Scientist: The target is KLLA0F21054p, a Kluyveromyces protein, or possibly one domain of it. Its sequence: MDEEKRLRSQLRGKLWFYVESIIKRELPEDVKYNSKYVNTLTELVYQQICEVGGDLEAFAQHANRNVVTSEDMLLRTRKNKDLQDFLKLRLMELRDANVGRQSKR

The starting design, an 82-residue minibinder: MPPLTREEFVEAMREAREGAPGASVQATLRILLKALIEVADEIAEETGSRSPRVLEFYLELALEFLDRVSEADPELAEAVER

Modelled complex:
């Protein structure tokens, strides 16, 4: 329990660092930002990771599995056909392992 | 962990942009998308995971945010700016 809280703090610190690095690359140099911008975006990223991960874990548990599968993600996105179709294509690319000749994507 | 509602997302975007008033909504969304992608790559590398399922999970996070960017409603963008 205390270990989970410590691990969350470590993850948030890493996210904060990555988020600020990206902000420096993406914003024009004349656009200023403060720590509130970085902190709030970091929380959004953290919440999104936890939300999706929790849903996928619950789907696997309902199927009596310990391992999340791509089918769990397809189930989560079932109400967005365009996203689901893109995900299916991406999954096929990852599973085909025909890496050298799909570089034109 | 409760799902992030549309209202909660809009409020979080508004709060974030208070810290960078000159940053556009599109730039802020692009930063979020890149952060999700780069974090997913780092987590996969740090855990030593070679599982395609971990990568698929984080690609889906990026795709979900990209879908929101592609469907960004001018009305939503204005609500965030207020």
């Amino acid at each position: 329990m205390d270990e989970e809280k410590r691990l969350r703090s470590q993850l948030r610190g890493k996210l904060w660092f990555y988020v600020e690095s990206i902000i420096k690359r993406e914003l024009p140099e004349d656009v200023k930002y403060n720590s509130k911008y970085v902190n709030t975006l970091t929380e959004l990223v953290y919440q999104q990771i936890c939300e999706v991960g929790g849903d996928l874990e619950a789907f696997a548990q309902h199927a009596n599995r310990n391992v999340v599968t791509s089918e769990d993600m397809l189930l989560r996105t079932r109400k967005n056909k365009d996203l689901q179709d893109f995900l299916k294509l991406r999954l096929m690319e990852l599973r085909d392992a025909n890496v050298g000749r799909q570089s034109k994507r | 962990m409760p799902p992030l509602t549309r209202e909660e997302f809009v409020e979080a975007m508004r709060e974030a942009r208070e810290g960078a008033p000159g940053a556009s909504v599109q730039a802020t969304l692009r930063i979020l998308l890149k952060a999700l992608i780069e974090v997913a790559d780092e987590i996969a590398e740090e855990t030593g995971s070679r599982s395609p399922r971990v990568l698929e999970f984080y690609l889906e996070l990026a795709l979900e945010f990209l879908d929101r960017v592609s469907e960004a409603d001018p009305e939503l963008a204005e609500a965030v700016e207020r």

Where does it sit?

Colleague: On a mostly helical surface, with hydrophobic target residues such as I22, Y37, L44 and F86 among charged ones such as E26 and K36. All structures and outcomes here are computed, not measured in experiments. Each round changes the reference, the best binder so far.

Scientist: The first round has A to H at position 16, L to V at 32, L to F at 63 and E to M at 64. The old residues touch the target's T40/L41, L41/L44, L83/F86 and Q48/R76, respectively. Is binding lost?

Colleague: Yes, predicted binding declines, and the complex cannot be placed reliably. Reshaping three packing residues while removing a salt bridge to the target's R76 may be too much.

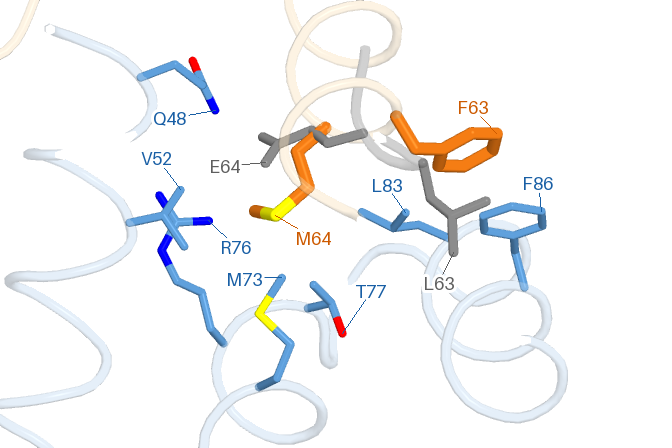
E to M at position 64 and L to F at 63 near the target's R76 and F86, with old side chains gray, new ones orange and target residues blue. Only one of the repeated predictions is pictured each time, with dashes for its possible hydrogen bonds; some don't hold up in repeat predictions, and the text doesn't count them.

Scientist: Next come A to S at position 35, E to R at 38, V to R at 54 and F to Y at 65. A35 grazes the target, E38 meets its I22 and R25, V54 has no stable partner, and F65 touches its Q48. Keep, gain or lose?

Colleague: Likely to gain binding, and this becomes the reference. The binder repositions: S35 meets the target's V45, R38 its Y18, and Y65 its D82, L83 and F86, while R54 hydrogen-bonds to its V68 backbone. No single change can be credited.

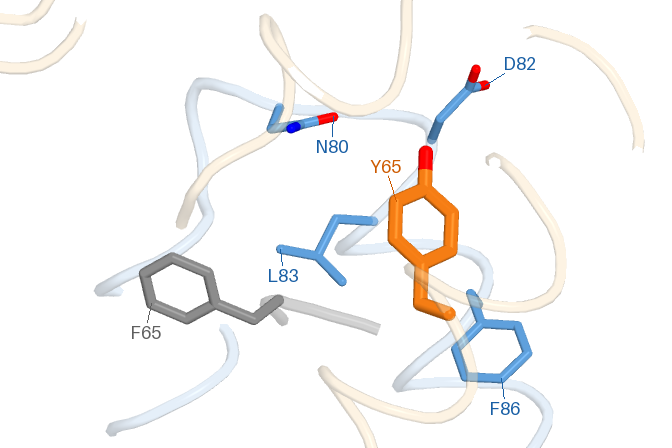
F to Y at position 65 by the target's D82, L83 and F86, with the old binder overlaid on the new pose.

Scientist: A to D at position 20, R to Y at 30, S to W at 51 and R to Y at 54: good idea or bad? A20 touches the target's Y33 and Y37, R30 pairs with its E26, and S51 and R54 bond to its V68 backbone.

Colleague: Bad; predicted binding drops sharply, with no dependable pose. Putting a charge against aromatic rings and replacing polar anchors could each contribute.

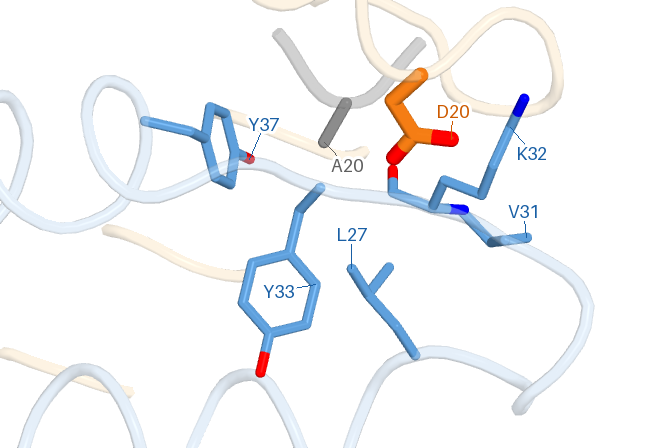
A to D at position 20 near the target's Y33 and Y37.

Scientist: Does S to N at position 51 hurt, given serine's bond to the target's V68?

Colleague: No, it helps greatly in the prediction, and this becomes the reference. N51 hydrogen-bonds to the backbone of the target's N66 and V68, and rests against its V67 and V68. The longer amide probably reaches more of that loop than a hydroxyl can.

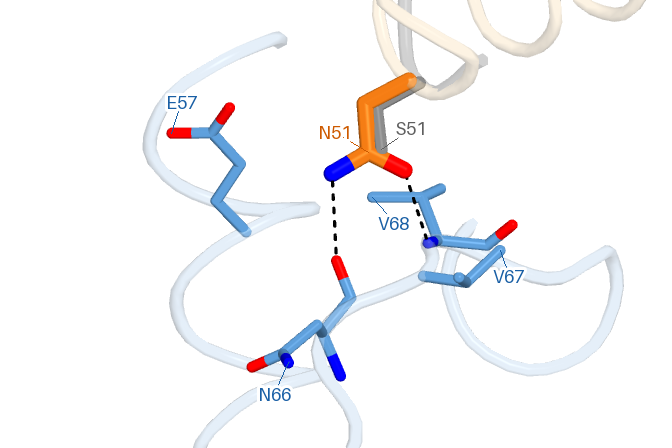
S to N at position 51 beside the target's N66, V67 and V68.

Scientist: What follows from I to A at position 43, which lies against the target's L11?

Colleague: Predicted binding weakens, so the reference stays. That contact disappears, as do those from the binder's V39 and E42 to the same leucine. Alanine seems too short to support this patch.

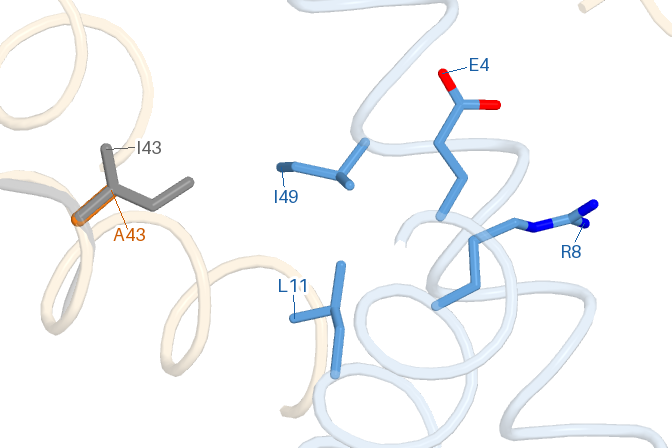
I to A at position 43 near the target's L11.

Scientist: Is binding lost with A to L at position 20, L to K at 32, R to K at 68 and R to P at 82? The first three touch the target's Y33/Y37, L44/V45 and F86; R82 only brushes the surface.

Colleague: Yes, modelled binding declines. L20 adds the target's V31, K32 trades its V45 for a hydrogen bond to its Q48, and P82 bonds through the backbone to its R76. Lysine in a hydrophobic patch may outweigh those additions.

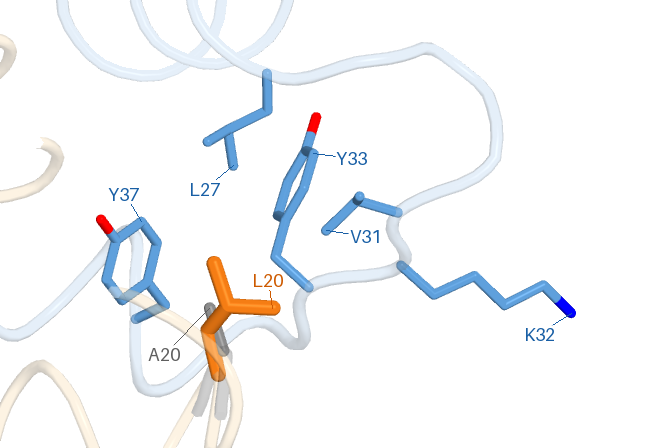
A to L at position 20 near the target's V31, Y33 and Y37.

Scientist: Now P to D at position 3, F to Y at 9, R to H at 17 and L to F at 32. These touch the target's E51, L44/Q48, Y37 (faintly) and L44/V45. Keep, gain or lose?

Colleague: Likely to lose binding. Y9 gains hydrogen bonds and F32 adds the target's Q48, but D3 sits near its acidic E51 and D55. Repulsion is one plausible cause.

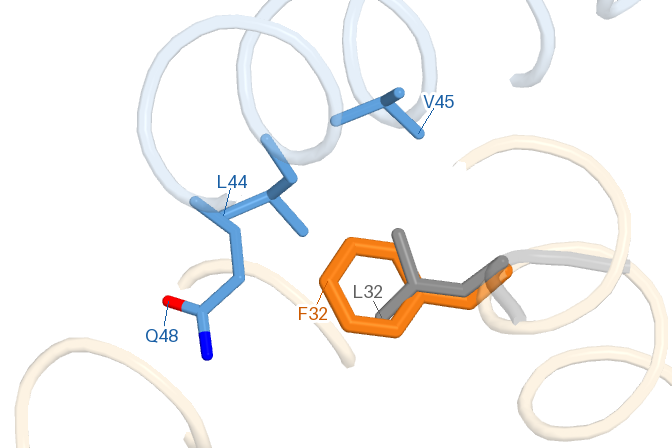
L to F at position 32 by the target's L44, V45 and Q48.

Scientist: R to K at position 68 alone: good idea or bad? The arginine lies on the target's F86, near its similarly charged R90.

Colleague: Neither. Predicted binding holds steady, and the reference stays. Lysine keeps the ring contact, suggesting either long side chain serves.

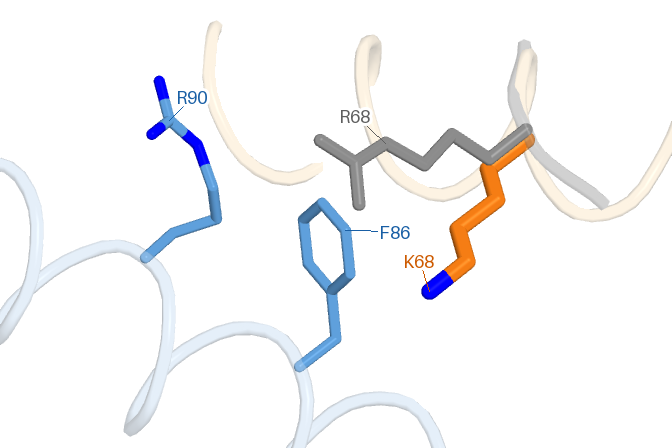
R to K at position 68 near the target's F86 and R90.

Scientist: Take S to A at position 35, I to V at 43, R to I at 50 and Y to I at 58. S35 touches the target's V45, I43 its L11, and R50 grazes its V67. Y58 covers its T69 and M73 and hydrogen-bonds to its S70. Does that hurt?

Colleague: Yes, predicted binding suffers badly. The pose moves, A35 loosens, and the other three lose steady contact. The smaller side chains probably cannot span those gaps.

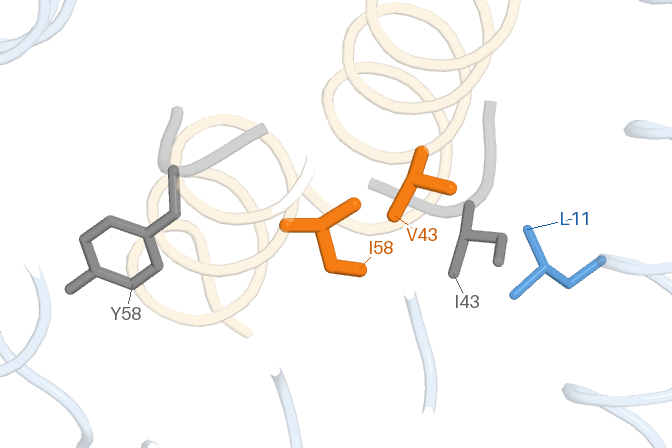
Y to I at position 58 and I to V at 43, with the target's L11 and the old binder overlaid on the new pose.

Scientist: What does A to V at position 79 do? Alanine scarcely reaches the target's N80.

Colleague: Predicted binding is essentially unchanged, and we keep the reference. Valine finds no lasting partner, so the position looks peripheral.

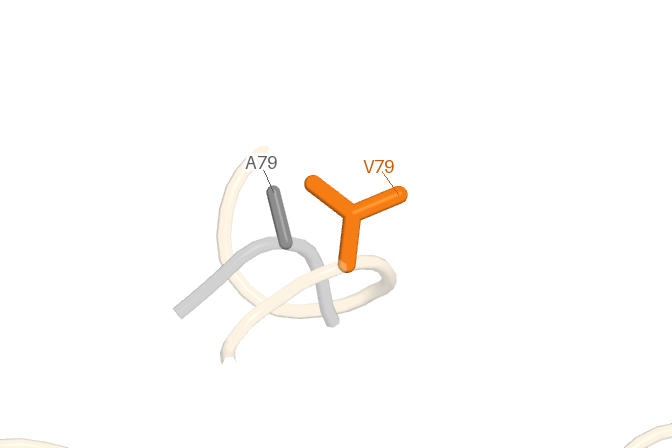
A to V at position 79, with no target residue close enough to draw.

Scientist: Is binding lost with P to S at position 3, against the target's E51?

Colleague: No, it's predicted to be preserved, though the reference stays. Serine keeps that contact, so the proline ring appears dispensable.

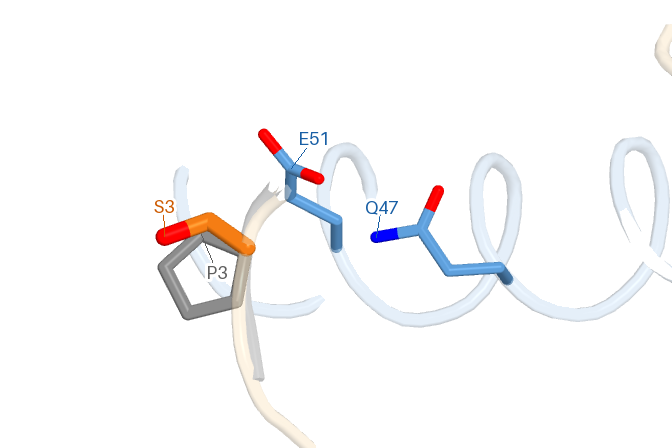
P to S at position 3 near the target's Q47 and E51.

Scientist: And G to L at position 19, whose backbone hydrogen-bonds to that of the target's N34?

Colleague: Likely to lose a great deal of binding. Leucine presses against the target's K36 and Y37, and the backbone bond disappears. Its bulk probably prevents a close approach.

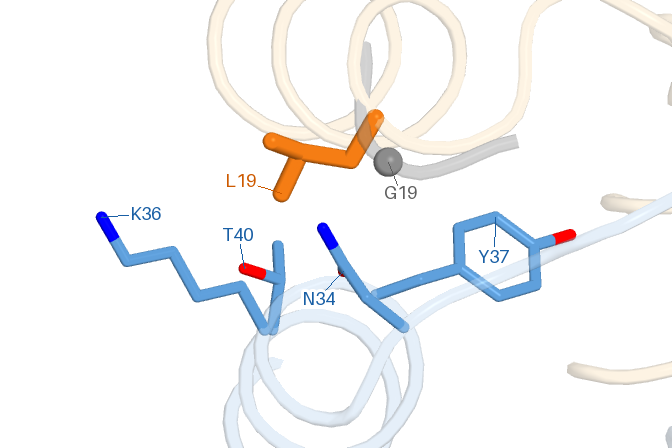
G to L at position 19 by the target's N34, K36 and Y37.

Scientist: G to A at position 19, N to D at 51, E to R at 64 and V to L at 80: good idea or bad? G19 and N51 make their backbone bonds, E64 touches the target's F86 and pairs with its R90, and V80 grazes its N80 and L83.

Colleague: Bad; modelled affinity plunges. A19 keeps its bond, but D51 loses its bonds and R64 loses the salt bridge. Aspartate cannot donate hydrogen bonds as asparagine does, and the charge reversal may add to the cost.

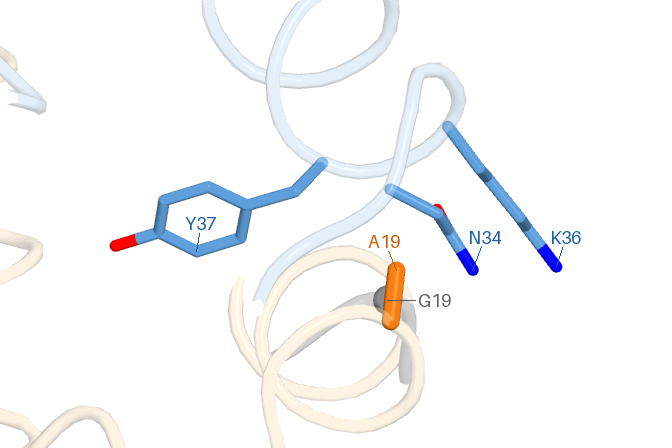
G to A at position 19 near the target's N34, K36 and Y37.

Scientist: Does R to D at position 17 hurt? Arginine only skims the target's Y37.

Colleague: Yes, it hurts predicted binding. Aspartate has no steady partner, and the binder's M13 and A23 lose contacts, but the cause is unclear.

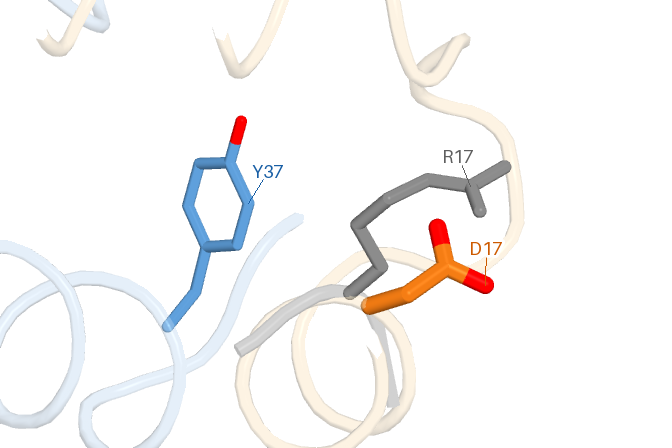
R to D at position 17 near the target's Y37.

Scientist: What about G to A at position 19 alone, opposite the target's N34?

Colleague: Predicted binding weakens, less than with leucine. The backbone bond survives, but alanine meets the target's K36 and Y37, and the binder's E18 loses its salt bridge to that lysine. Even a methyl group seems to crowd this spot.

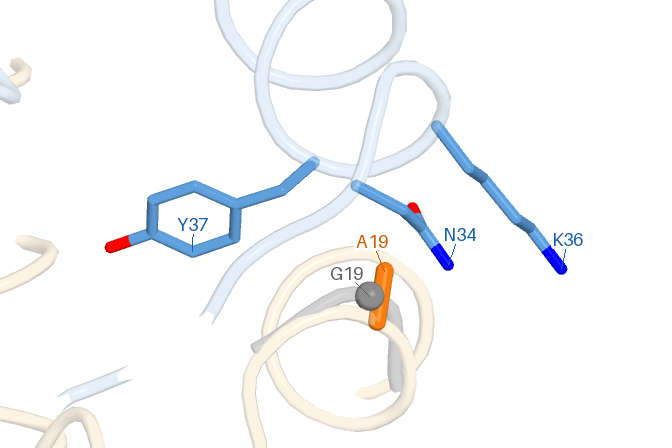
G to A at position 19 beside the target's K36 and Y37.

Scientist: Is binding lost with P to R at position 52, Y to F at 65, V to I at 80 and R to L at 82? Y65 lies against the target's D82, L83 and F86; the others touch little or nothing.

Colleague: Yes, predicted binding falls steeply. The binder shifts, F65 leaves that patch, and R52 approaches the target's positive R95. The missing hydroxyl or repulsion could be responsible.

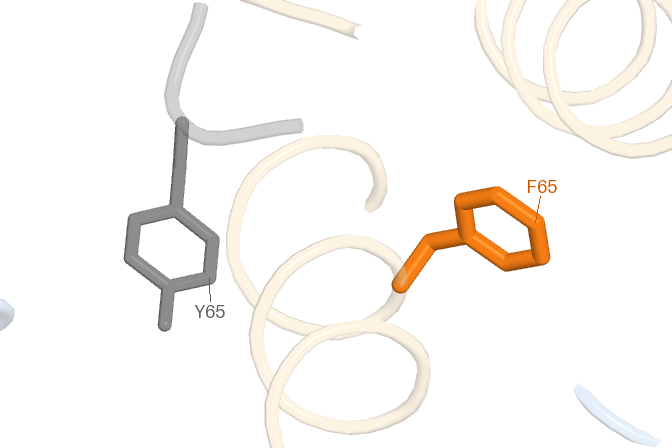
Y to F at position 65, with the old binder overlaid on the new pose and no target residue close enough to draw.

Scientist: M to P at position 1, where methionine contacts the target's Y46, Q47 and C50: keep, gain or lose?

Colleague: Likely to lose heavily. Proline merely brushes the target's R8, the pose changes, and packing on its L11 is lost. The long, flexible methionine probably anchors this end.

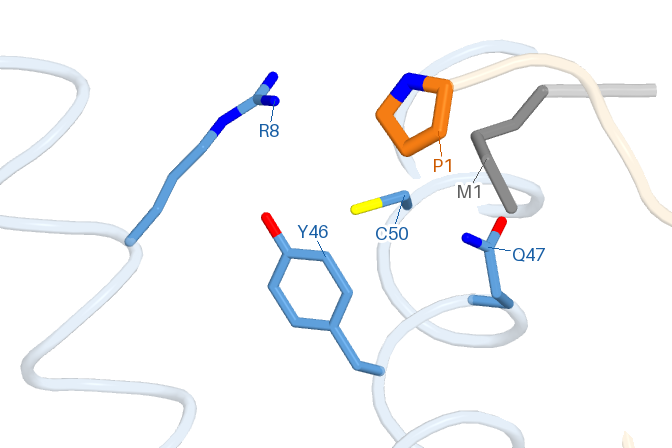
M to P at position 1 with the target's R8, Y46, Q47 and C50.

Scientist: M to L at position 13, L to V at 61, E to V at 64 and V to L at 80: good idea or bad? The first three contact the target's L44, L87/L91 and F86/R90; V80 hardly touches.

Colleague: Bad; predicted binding drops a long way. The pose shifts, leaving all four with faint contacts at most. Shortened side chains and the lost salt bridge are plausible causes.

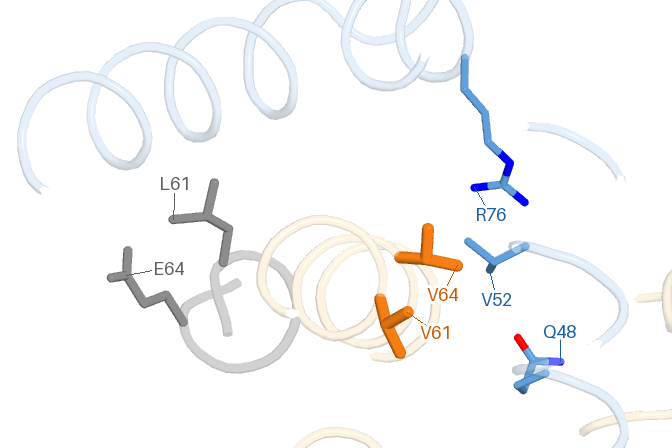
L to V at position 61 and E to V at 64 near the target's V52 and R76, with the old binder overlaid on the new pose.

Scientist: Does R to V at position 54 hurt? Arginine rests on the target's V68 and bonds to its backbone.

Colleague: Yes, severely, in the prediction. Valine keeps the packing but cannot make the hydrogen bond, which suggests the bond matters.

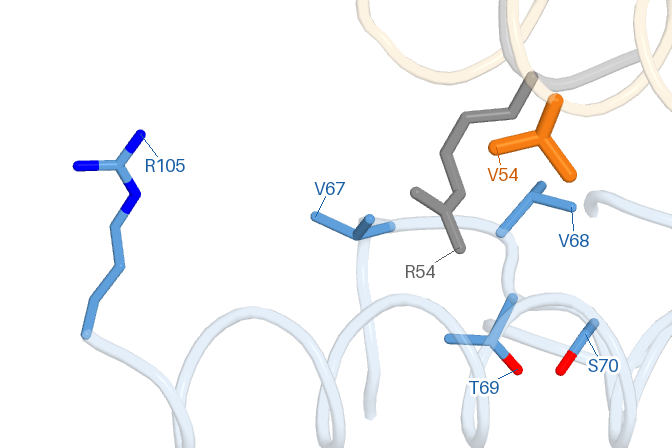
R to V at position 54 near the target's V68.

Scientist: Which design is best overall?

Colleague: The one carrying A to S at position 35, E to R at 38, S to N at 51, V to R at 54 and F to Y at 65. It is predicted to bind far better than the start: MPPLTREEFVEAMREAREGAPGASVQATLRILLKSLIRVADEIAEETGSRNPRRLEFYLELALEYLDRVSEADPELAEAVER

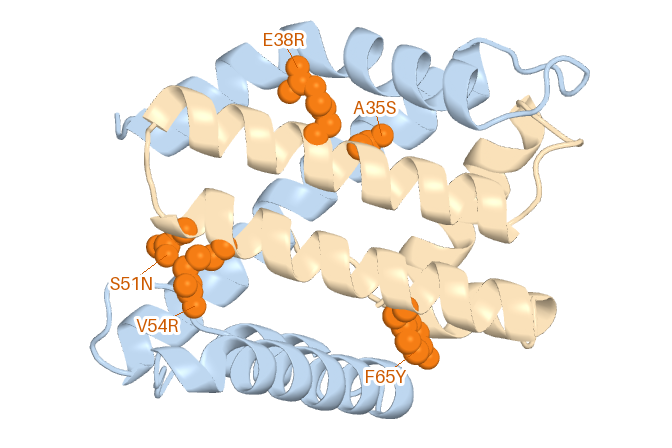
The final complex, with the target pale blue, the binder pale orange and changed side chains as orange spheres.

Scientist: So what does this target want?

Colleague: The predictions favor hydrogen-bond donors, the binder's N51 and R54, against the target's loop backbone around V68. They favor glycine at binder position 19 and long hydrophobic side chains at 1 and 43. Grouped changes less firmly support the binder's Y58, Y65, L32, L61 and acidic E64. Positions 3, 68 and 79 tolerate the mild swaps tried. Avoid bulk at 19, aspartate at 17, shortened anchors and, probably, new charges facing like charges.